# Designing an antibody Fv against FabG

The target is 3-oxoacyl-[acyl-carrier-protein] reductase FabG from Enterobacteriaceae: MTQRIALVTGGSRGLGKNAALKLAAKGTDIILTYHSNRQAALEVVAEIEQKGVKAAALALNVADTSSFESFALEVETLLQQRWQRGTFDYLLNNAGIVSTSPLHRPAKRSLTS

The starting Fv, with heavy chain (HC) and light chain (LC) each numbered sequentially: VH: EVKLLESGPGLVQPSQTLSLTCTVSGFSLTKYAVSWVRQPPGKGLEWIAAILIRGSTLYNSALKSRLSINRDTSKSQVFLKMNSLQTEDTAIYFCTRITNNKKDSYWGPGTMVTVSS VL: DIQMTQSPPSLSASLGDKVTITCQASQDIQKFLAWYQQKPGKAPRQLIRYANKLSLGTPSRFSGSGSGRDFSFSISNVASEDIASYYCLQGFLLMTFGAGTKLEIK

In silico complex, binder last:
């Protein structure tokens, strides 16, 4: 049976945290992101893991679109390391995509799965 | 049974390009990442590159400008190129299936590469 | 990149001793750390994965602990077959080996 994995952006507090905890309660494994408060994110990871599912946290600044390629590689690496998988199943984009990308770039990339 | 086997030139001259091949069996390159790790004589292990199950590549930052990793999943082969060789690149080169998960890691026997005039 | 500071670089022990090796990461790597044993002339062998889980075939006298930035690896009841070099490996962001620890038996 294939384990379901959700990526929850902005999952260390507020609505993102609540959504991550609800998904975890239904047996979904969680990758969550945080901007600057690593300790809050790791506390959420610990809370999720106490529900009997796997979790991990990654830093993501949605305002820094130049980091999105690196972030995508970090997610792929984490999926390999923790789950031995290449993809996740659900994206909850609670934190949103940064709107400050240069307007004159040939193509604006959104963080999606 | 899972096996990995390195093959390469043995002796190369400075400034040349190293080409190494890792042939794997007992698993699919679409299910497990493969890494290259080197060890200079009498020194420690240095991870240099990996190729992930979807084909994304990772490189040691200090070596990235000289490295290329590719694969042919239908032939179960992983390839490493390293440009601009220097004597400091003399090492045993291992290909390996490294994991931090419940599966075991597997290593090839390694192939010695000597960079010398 | 993440730096791994491993200590000590070498140590000498008597049979039956307990020894401890440490690794410190330059940033939080959660539990994405493994420990490897390498005997002379051989490929490395993973002993510990995910900071504290025994890899297949690892004797229970080996153990790992830690999370975040600080990690320890211990051998209780050191035996002559434990003569080897030991390395930590982080796998959170890229991969980085520690510099290694050479264990000798008196």
């Amino acid at each position: 049976m294939t384990q379901r994995i959700a990526l929850v952006t902005g999952g260390s507090r507020g609505l993102g945290k609540n959504a991550a905890l609800k998904l975890a309660a239904k047996g979904t494994d969680i990758i969550l992101t945080y901007h600057s408060n690593r300790q809050a994110a790791l506390e959420v990871v610990a809370e999720i893991e106490q529900k009997g599912v796997k979790a991990a946290a990654l830093a993501l600044n949605v305002a820094d679109t130049s980091s999105f390629e690196s972030f995508a590689l970090e997610v792929e690496t984490l999926l390999q390391q923790r789950w031995q998988r290449g993809t996740f199943d659900y994206l909850l984009n609670n934190a949103g995509i940064v709107s400050t990308s240069p307007l004159h770039r040939p193509a604006k990339r959104s963080l999606t799965s | 049974e899972v096996k990995l086997l390195e093959s390469g030139p043995g002796l190369v001259q400075p400034s040349q390009t190293l080409s190494l091949t890792c042939t794997v069996s007992g698993f699919s390159l679409t299910k497990y990442a493969v890494s290259w790790v080197r060890q200079p004589p009498g020194k420690g292990l240095e991870w240099i590159a990996a190729i992930l199950i979807r084909g994304s590549t990772l490189y040691n930052s200090a070596l990235k400008s000289r490295l290329s990793i590719n694969r042919d999943t239908s032939k179960s082969q992983v390839f490493l190129k390293m440009n601009s060789l220097q004597t400091e690149d003399t090492a045993i080169y291992f290909c390996t299936r490294i994991t931090n998960n419940k599966k075991d890691s597997y290593w090839g026997p390694g192939t010695m590469v000597t960079v010398s005039s | 990149d993440i730096q791994m500071t491993q200590s000590p670089p070498s140590l000498s022990a008597s049979l039956g001793d307990k020894v401890t090796i440490t690794c410190q990461a330059s940033q939080d790597i959660q539990k994405f750390l493994a420990w490897y044993q390498q005997k002379p002339g051989k490929a490395p062998r993973q002993l510990i994965r995910y900071a504290n889980k025994l890899s297949l075939g690892t004797p229970s006298r080996f153990s790992g602990s830690g999370s975040g930035r600080d990690f320890s690896f211990s051998i209780s009841n050191v035996a002559s077959e434990d003569i080897a070099s030991y390395y930590c490996l982080q796998g959170f962001l890229l991969m980085t080996f520690g510099a290694g620890t050479k264990l000798e038996i008196k």

All structures and outcomes here are computed, not measured by experiment.

## Trial 1

For HC asparagine 101 to alanine, predicted binding is lower. This CDR-H3 asparagine only grazes target Gln81 through Gln84, and alanine makes no steady contact. The pose shifts, bringing HC Asn100 onto Gln81 but costing the LC packing on Leu42, Leu78 and Arg82, which may explain the drop.

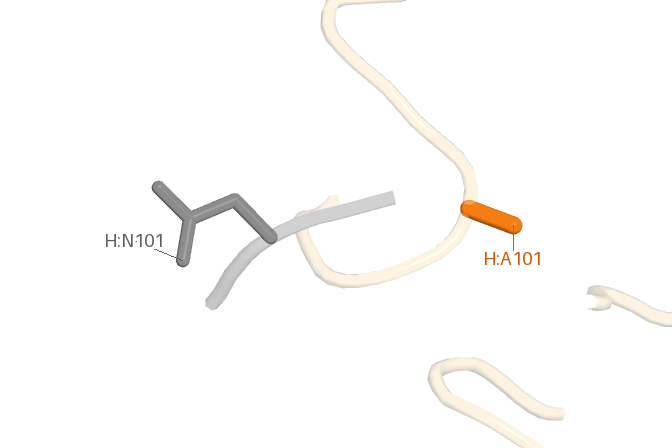
HC asparagine 101 to alanine, old binder laid onto the new pose, with old side chains gray, new ones orange and target residues blue, though none is close enough to draw here. Here and below, any dashes link polar atoms that lie close in one sampled model; the text goes by what most predictions agree on, which may be fewer bonds.

## Trial 2

The short version for HC serine 56 to threonine, HC threonine 99 to leucine, LC glutamine 30 to glutamate and LC glycine 91 to proline: likely much worse binding. No reliable pose emerges. In the baseline, HC Ser56 hydrogen-bonds to target Glu76, while LC Gln30 rests on Leu42 and bonds to the Ala57 backbone. Glutamate lacks glutamine's side-chain donor and proline restricts CDR-L3, but no swap can be singled out.

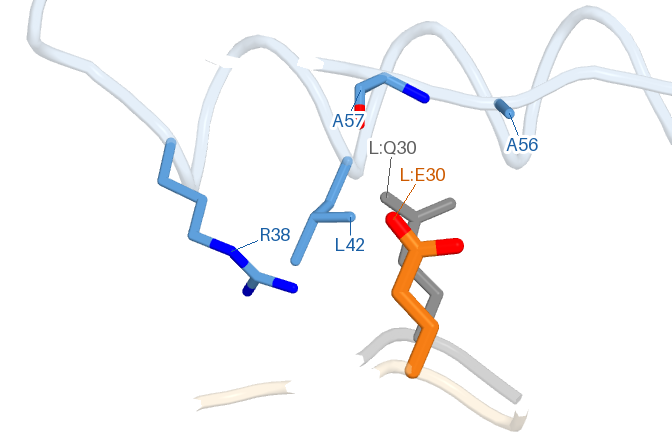
LC glutamine 30 to glutamate, with target Arg38, Leu42, Ala56 and Ala57.

## Trial 3

Predicted affinity after HC serine 56 to tyrosine stands far below the baseline's. This swap alone leaves the complex without a dependable pose. Serine's short hydroxyl bonds from CDR-H2 to target Glu76; tyrosine carries its hydroxyl much farther out, on a ring that probably does not fit.

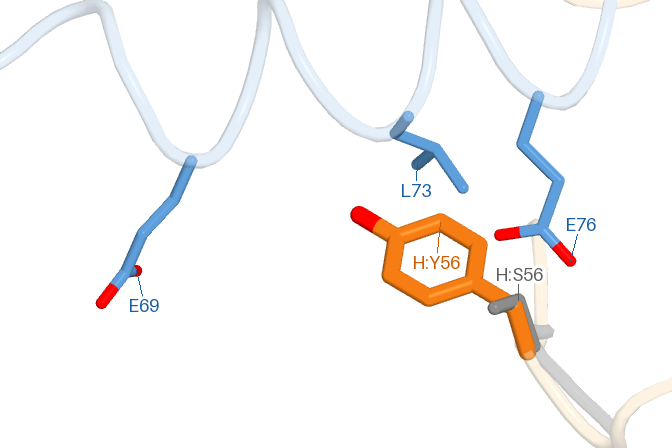
HC serine 56 to tyrosine, laid onto the earlier pose, with target Glu69, Leu73 and Glu76.

## Trial 4

Per the model, HC tyrosine 32 to lysine, alanine 33 to methionine and threonine 99 to arginine together probably enhance recognition. HC Lys32 gives up tyrosine's hold on target Gln84, which HC Arg99, like threonine, only brushes. HC Met33 reaches from CDR-H1 to pack on Gln80, and the LC Leu93 backbone gains a bond to Gln81. Methionine's reach is a plausible but unisolated contributor. All three swaps enter the baseline.

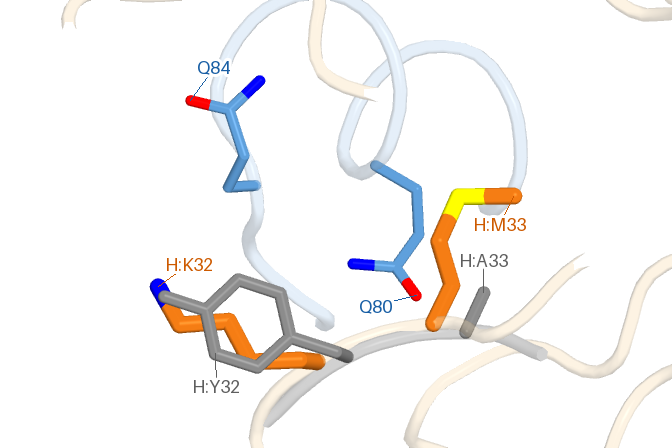
HC tyrosine 32 to lysine and alanine 33 to methionine, with target Gln80 and Gln84.

## Trial 5

With HC arginine 99 to asparagine in place, predicted binding is stronger than the baseline's. Where arginine hardly engages, asparagine hydrogen-bonds to the backbone of target Gln80 and Gln81 and packs on Gln84. A short amide seems well suited to this helix end. HC Asp104 also bonds to Gln84 and HC Leu52 meets Thr77, although HC Lys102 comes near the like-charged target Lys54. The swap is kept.

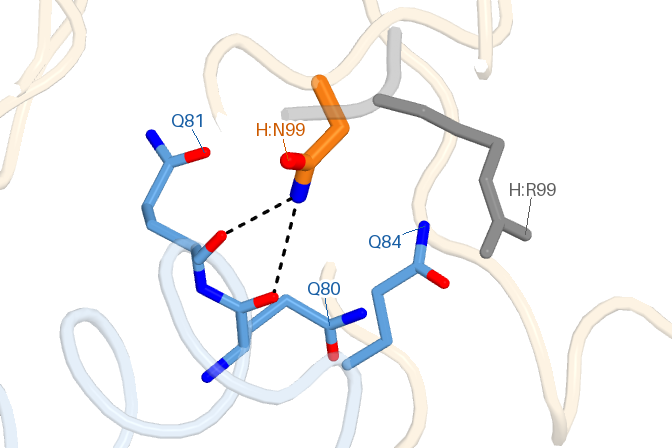
HC arginine 99 to asparagine, with target Gln80, Gln81 and Gln84.

## Trial 6

For HC methionine 33 to glutamine, HC leucine 52 to threonine and LC phenylalanine 92 to isoleucine, predicted binding is much lower. The model cannot place the Fv with confidence. In the baseline, both HC residues pack on target Gln80, HC Leu52 also covers Glu76 and Thr77, and LC Phe92 lies on Leu58. More polar or smaller replacements may undermine this packing.

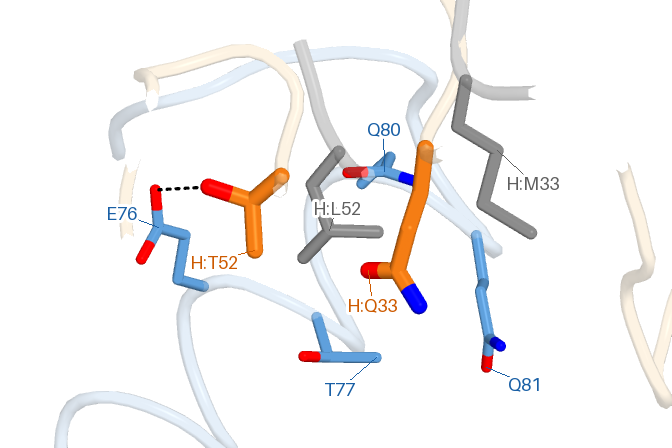
HC leucine 52 to threonine and methionine 33 to glutamine, with target Glu76, Thr77, Gln80 and Gln81.

## Trial 7

The short version for HC isoleucine 53 to leucine, arginine 54 to lysine, leucine 58 to aspartate and aspartate 104 to isoleucine: likely much worse binding. No trustworthy pose remains. The baseline's HC Ile53 and Arg54 lean on the target loop around Gly86, and HC Leu58 covers Leu73 and Thr77. Putting charge against Leu73 and removing the HC Asp104 bond to Gln84 are both suspects.

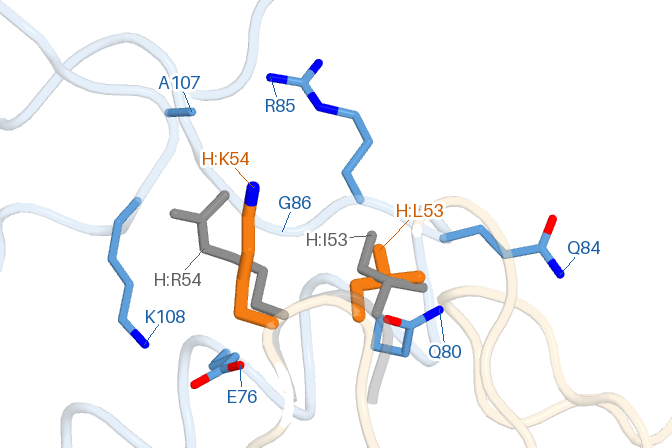
HC arginine 54 to lysine and isoleucine 53 to leucine, laid onto the earlier pose, with target Glu76, Gln80, Gln84, Arg85 and Gly86.

## Trial 8

Predicted affinity after HC serine 56 to leucine, LC tyrosine 50 to phenylalanine and LC leucine 93 to phenylalanine stands far below the baseline's. HC Leu56 packs on target Leu73 and Glu76 but loses serine's hydrogen bond. LC Phe50 still lies on Arg82, without the hydroxyl that bonded to it and Glu49. LC Phe93 adds packing on Leu73 but drops the backbone bond to Gln81. Extra hydrophobic contact apparently cannot replace these polar links.

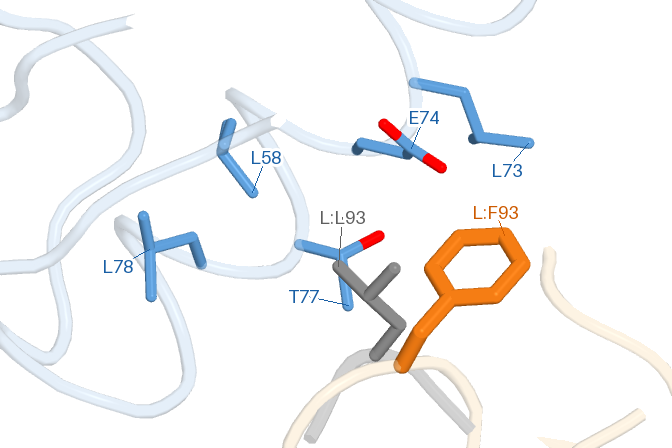
LC leucine 93 to phenylalanine, with target Leu58, Leu73, Glu74, Thr77 and Leu78.

## Trial 9

Per the model, HC asparagine 99 to leucine probably impairs recognition. Leucine is similar in size and still packs on target Gln84, but its side chain cannot bond to the Gln80 and Gln81 backbone. HC Asn101 and Lys102 lose contacts too, suggesting that the amide helps seat CDR-H3.

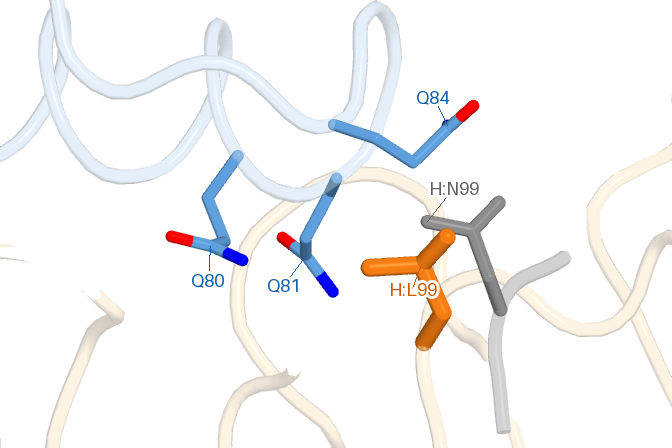
HC asparagine 99 to leucine, with target Gln80, Gln81 and Gln84.

## Trial 10

With HC serine 56 to threonine, HC asparagine 99 to threonine and LC leucine 93 to arginine in place, predicted binding is much weaker than the baseline's. The pose becomes uncertain. Branching may disturb the HC Ser56 bond to target Glu76, threonine lacks asparagine's reach toward Gln80 and Gln81, and arginine brings bulk and charge where leucine packs on Glu74 and Thr77. Their effects cannot be separated.

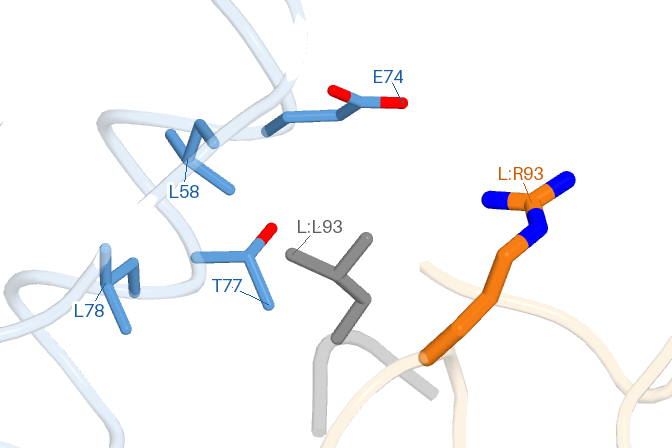
LC leucine 93 to arginine, laid onto the earlier pose, with target Leu58, Glu74, Thr77 and Leu78.

## Trial 11

For HC methionine 33 to tryptophan, isoleucine 53 to valine and leucine 58 to valine, predicted binding is much lower. No convincing pose is found. All three stay hydrophobic, so shape may be the issue: tryptophan could crowd target Gln80, while the valines could fall short of Arg85 and Leu73, respectively.

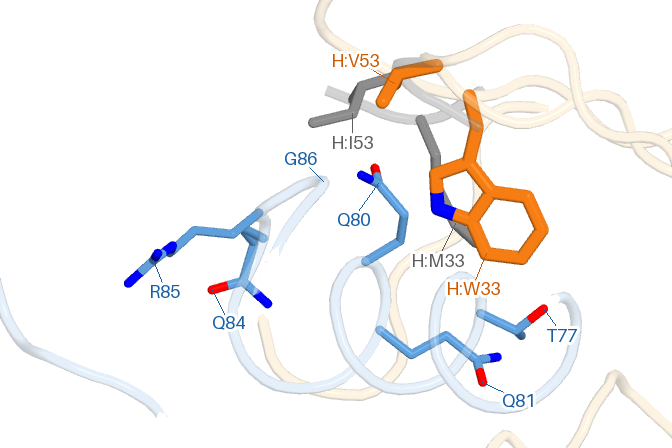
HC isoleucine 53 to valine and methionine 33 to tryptophan, with target Thr77, Gln80, Gln81, Gln84, Arg85 and Gly86.

## Trial 12

The short version for HC arginine 54 to isoleucine, HC serine 56 to aspartate, LC phenylalanine 32 to isoleucine and LC leucine 93 to alanine: likely much worse binding. The Fv finds no settled placement. Aspartate would face target Glu76 with a like charge, just as a nearby positive charge disappears. The smaller LC residues would probably also thin the packing on Leu78, Arg82, Glu74 and Thr77.

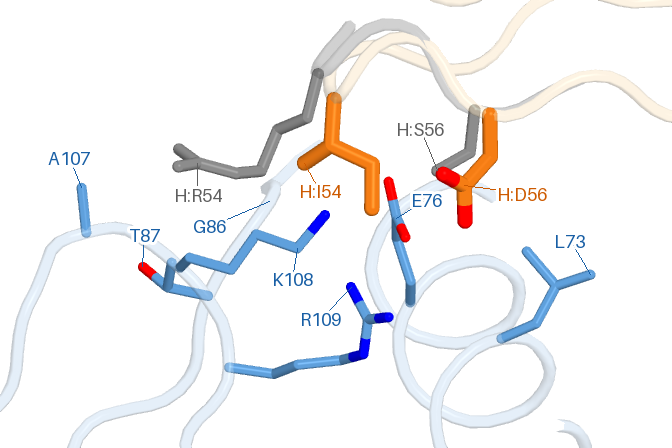
HC arginine 54 to isoleucine and serine 56 to aspartate, laid onto the earlier pose, with target Leu73, Glu76, Gly86 and Thr87.

## Trial 13

Predicted affinity after HC serine 56 to glycine, LC phenylalanine 32 to asparagine, LC glycine 91 to arginine and LC leucine 93 to tyrosine stands below the baseline's. The pose shifts, with HC Gly56 and LC Arg91 bonding through their backbones to target Glu76 and Gln81, respectively. LC Asn32 loses the ring's packing on Leu78 and Arg82, LC Tyr93 keeps only Thr77, and CDR-H3 loses bonds to Gln81. The losses seem to outweigh the gains.

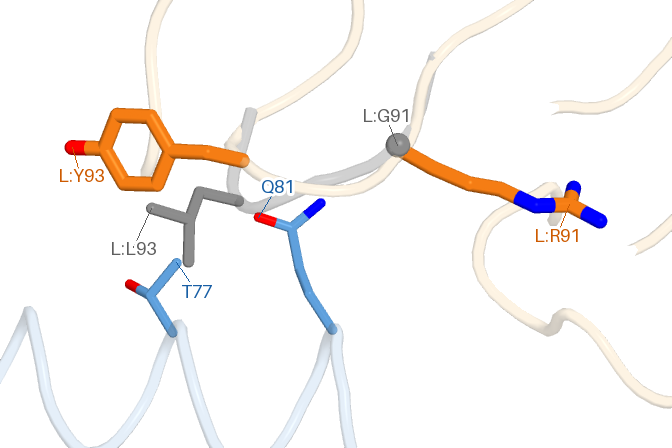
LC leucine 93 to tyrosine and glycine 91 to arginine, old binder laid onto the new pose, with target Thr77 and Gln81.

## Trial 14

Per the model, HC lysine 32 to tyrosine, asparagine 100 to phenylalanine, asparagine 101 to alanine and lysine 102 to aspartate together probably enhance recognition. HC Tyr32 regains its packing and hydrogen bond on target Gln84. HC Phe100 and Ala101 both bond backbone to backbone with Gln81, packing on Gln81 and Trp83, respectively. HC Asp102 removes the like-charge pairing with target Lys54.

These gains apparently offset the lost bonds from HC Asn99 to the target backbone and from HC Asp104 to Gln84. HC Ala101 fared worse alone in trial 1, so its value probably depends on its neighbors. All four swaps enter the baseline.

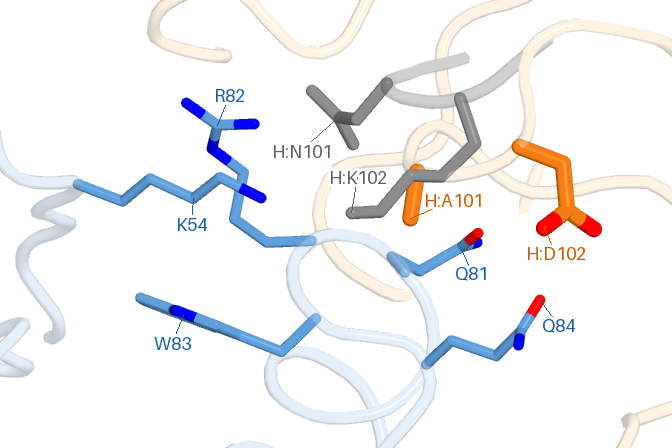
HC asparagine 101 to alanine and lysine 102 to aspartate, with target Lys54 and Gln81 through Gln84.

## Trial 15

With HC isoleucine 98 to methionine in place, predicted binding is about the same as the baseline's. Both residues only skim target Gln81. HC Asn99 gains packing on Gln81 while HC Met33 loses it on Gln80, perhaps an even trade. Isoleucine stays.

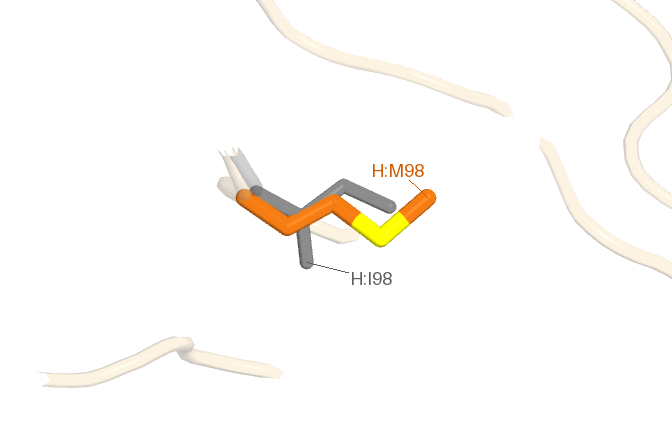
HC isoleucine 98 to methionine, with no target residue close enough to draw.

## Trial 16

For HC tyrosine 32 to glutamine, HC serine 56 to methionine, HC isoleucine 98 to glutamate and LC phenylalanine 92 to isoleucine, predicted binding is much lower. No credible pose results. The swaps remove the rings on target Gln84 and Leu58, put a charge in CDR-H3, and replace the hydroxyl facing Glu76. That last change echoes trial 3 but is not isolated here.

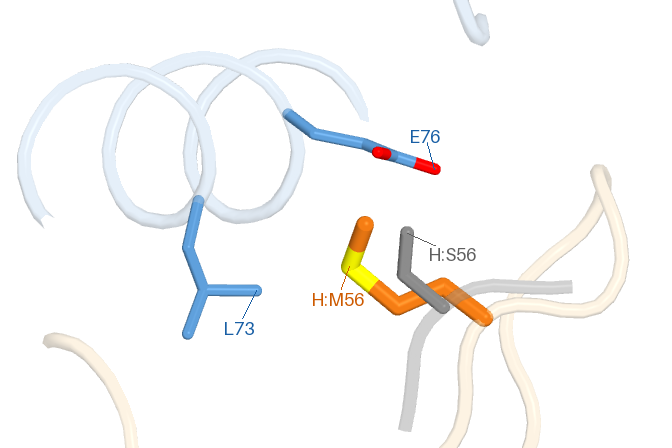
HC serine 56 to methionine, with target Leu73 and Glu76.

## Trial 17

The short version for LC glycine 91 to serine: likely worse binding. Both residues bond to target Gln81 through their backbone, but HC Ala101 loses its own bond to Gln81. Even a small side chain may disturb the way CDR-L3 and CDR-H3 meet around this glutamine.

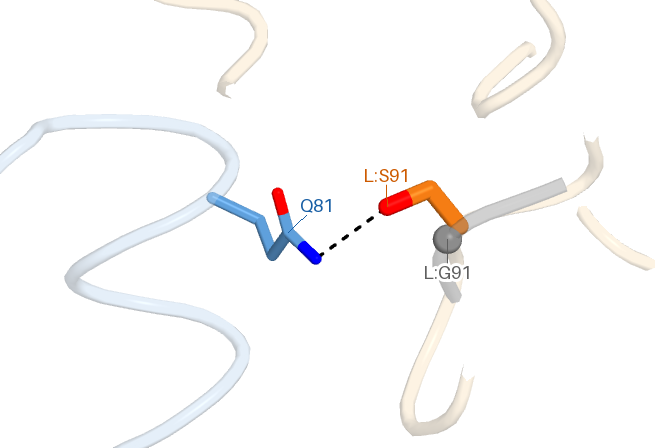
LC glycine 91 to serine, with target Gln81.

## Trial 18

Predicted affinity after HC tyrosine 32 to phenylalanine stands about level with the baseline's. The ring still packs on target Gln84, so the lost hydrogen bond seems dispensable. Tyrosine stays.

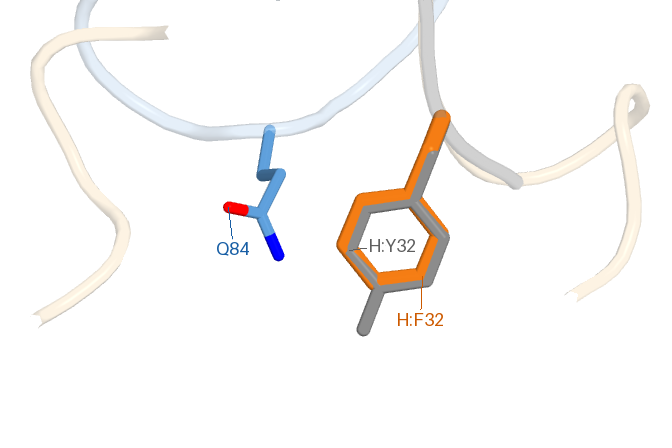
HC tyrosine 32 to phenylalanine, with target Gln84.

## What this target wants

The best design comes from trial 14 and carries HC Met33, Asn99, Phe100, Ala101 and Asp102. Its modelled interface is confident, and its predicted binding is far better than the start's.

The final sequence: VH: EVKLLESGPGLVQPSQTLSLTCTVSGFSLTKYMVSWVRQPPGKGLEWIAAILIRGSTLYNSALKSRLSINRDTSKSQVFLKMNSLQTEDTAIYFCTRINFADKDSYWGPGTMVTVSS VL: DIQMTQSPPSLSASLGDKVTITCQASQDIQKFLAWYQQKPGKAPRQLIRYANKLSLGTPSRFSGSGSGRDFSFSISNVASEDIASYYCLQGFLLMTFGAGTKLEIK

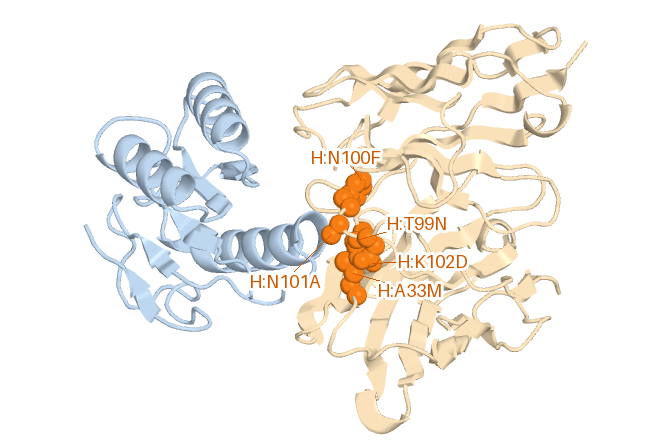
The final complex, target pale blue and binder pale orange, with side chains that differ from the start as orange spheres.

The predictions favor a binder that wraps the target helix from Leu73 to Trp83 and the loop beyond. Gln81 is central, taking backbone bonds from HC Phe100, HC Ala101 and LC Gly91, where glycine is preferred. HC position 99 favors a short amide over arginine or leucine, and this asparagine ends up bonded to Gln84. Either tyrosine or phenylalanine serves at HC 32, and a small serine at HC 56 suits Glu76.

Other preferences rest on combined swaps and are less certain. They point to hydrophobic packing from HC Met33, Leu52 and Ile53 around target Gln80, HC Leu58 on Leu73, and LC Leu93 on Glu74. They also favor rings at LC 32 and 92 against Leu78 and Leu58, and LC Tyr50's hydroxyl at Arg82.

The predictions argue against bulk at HC 56, a side chain at LC 91 and, more tentatively, like charges beside target Glu76 or Lys54. Added hydrophobic contact is not expected to pay when it costs the hydrogen bonds around this helix.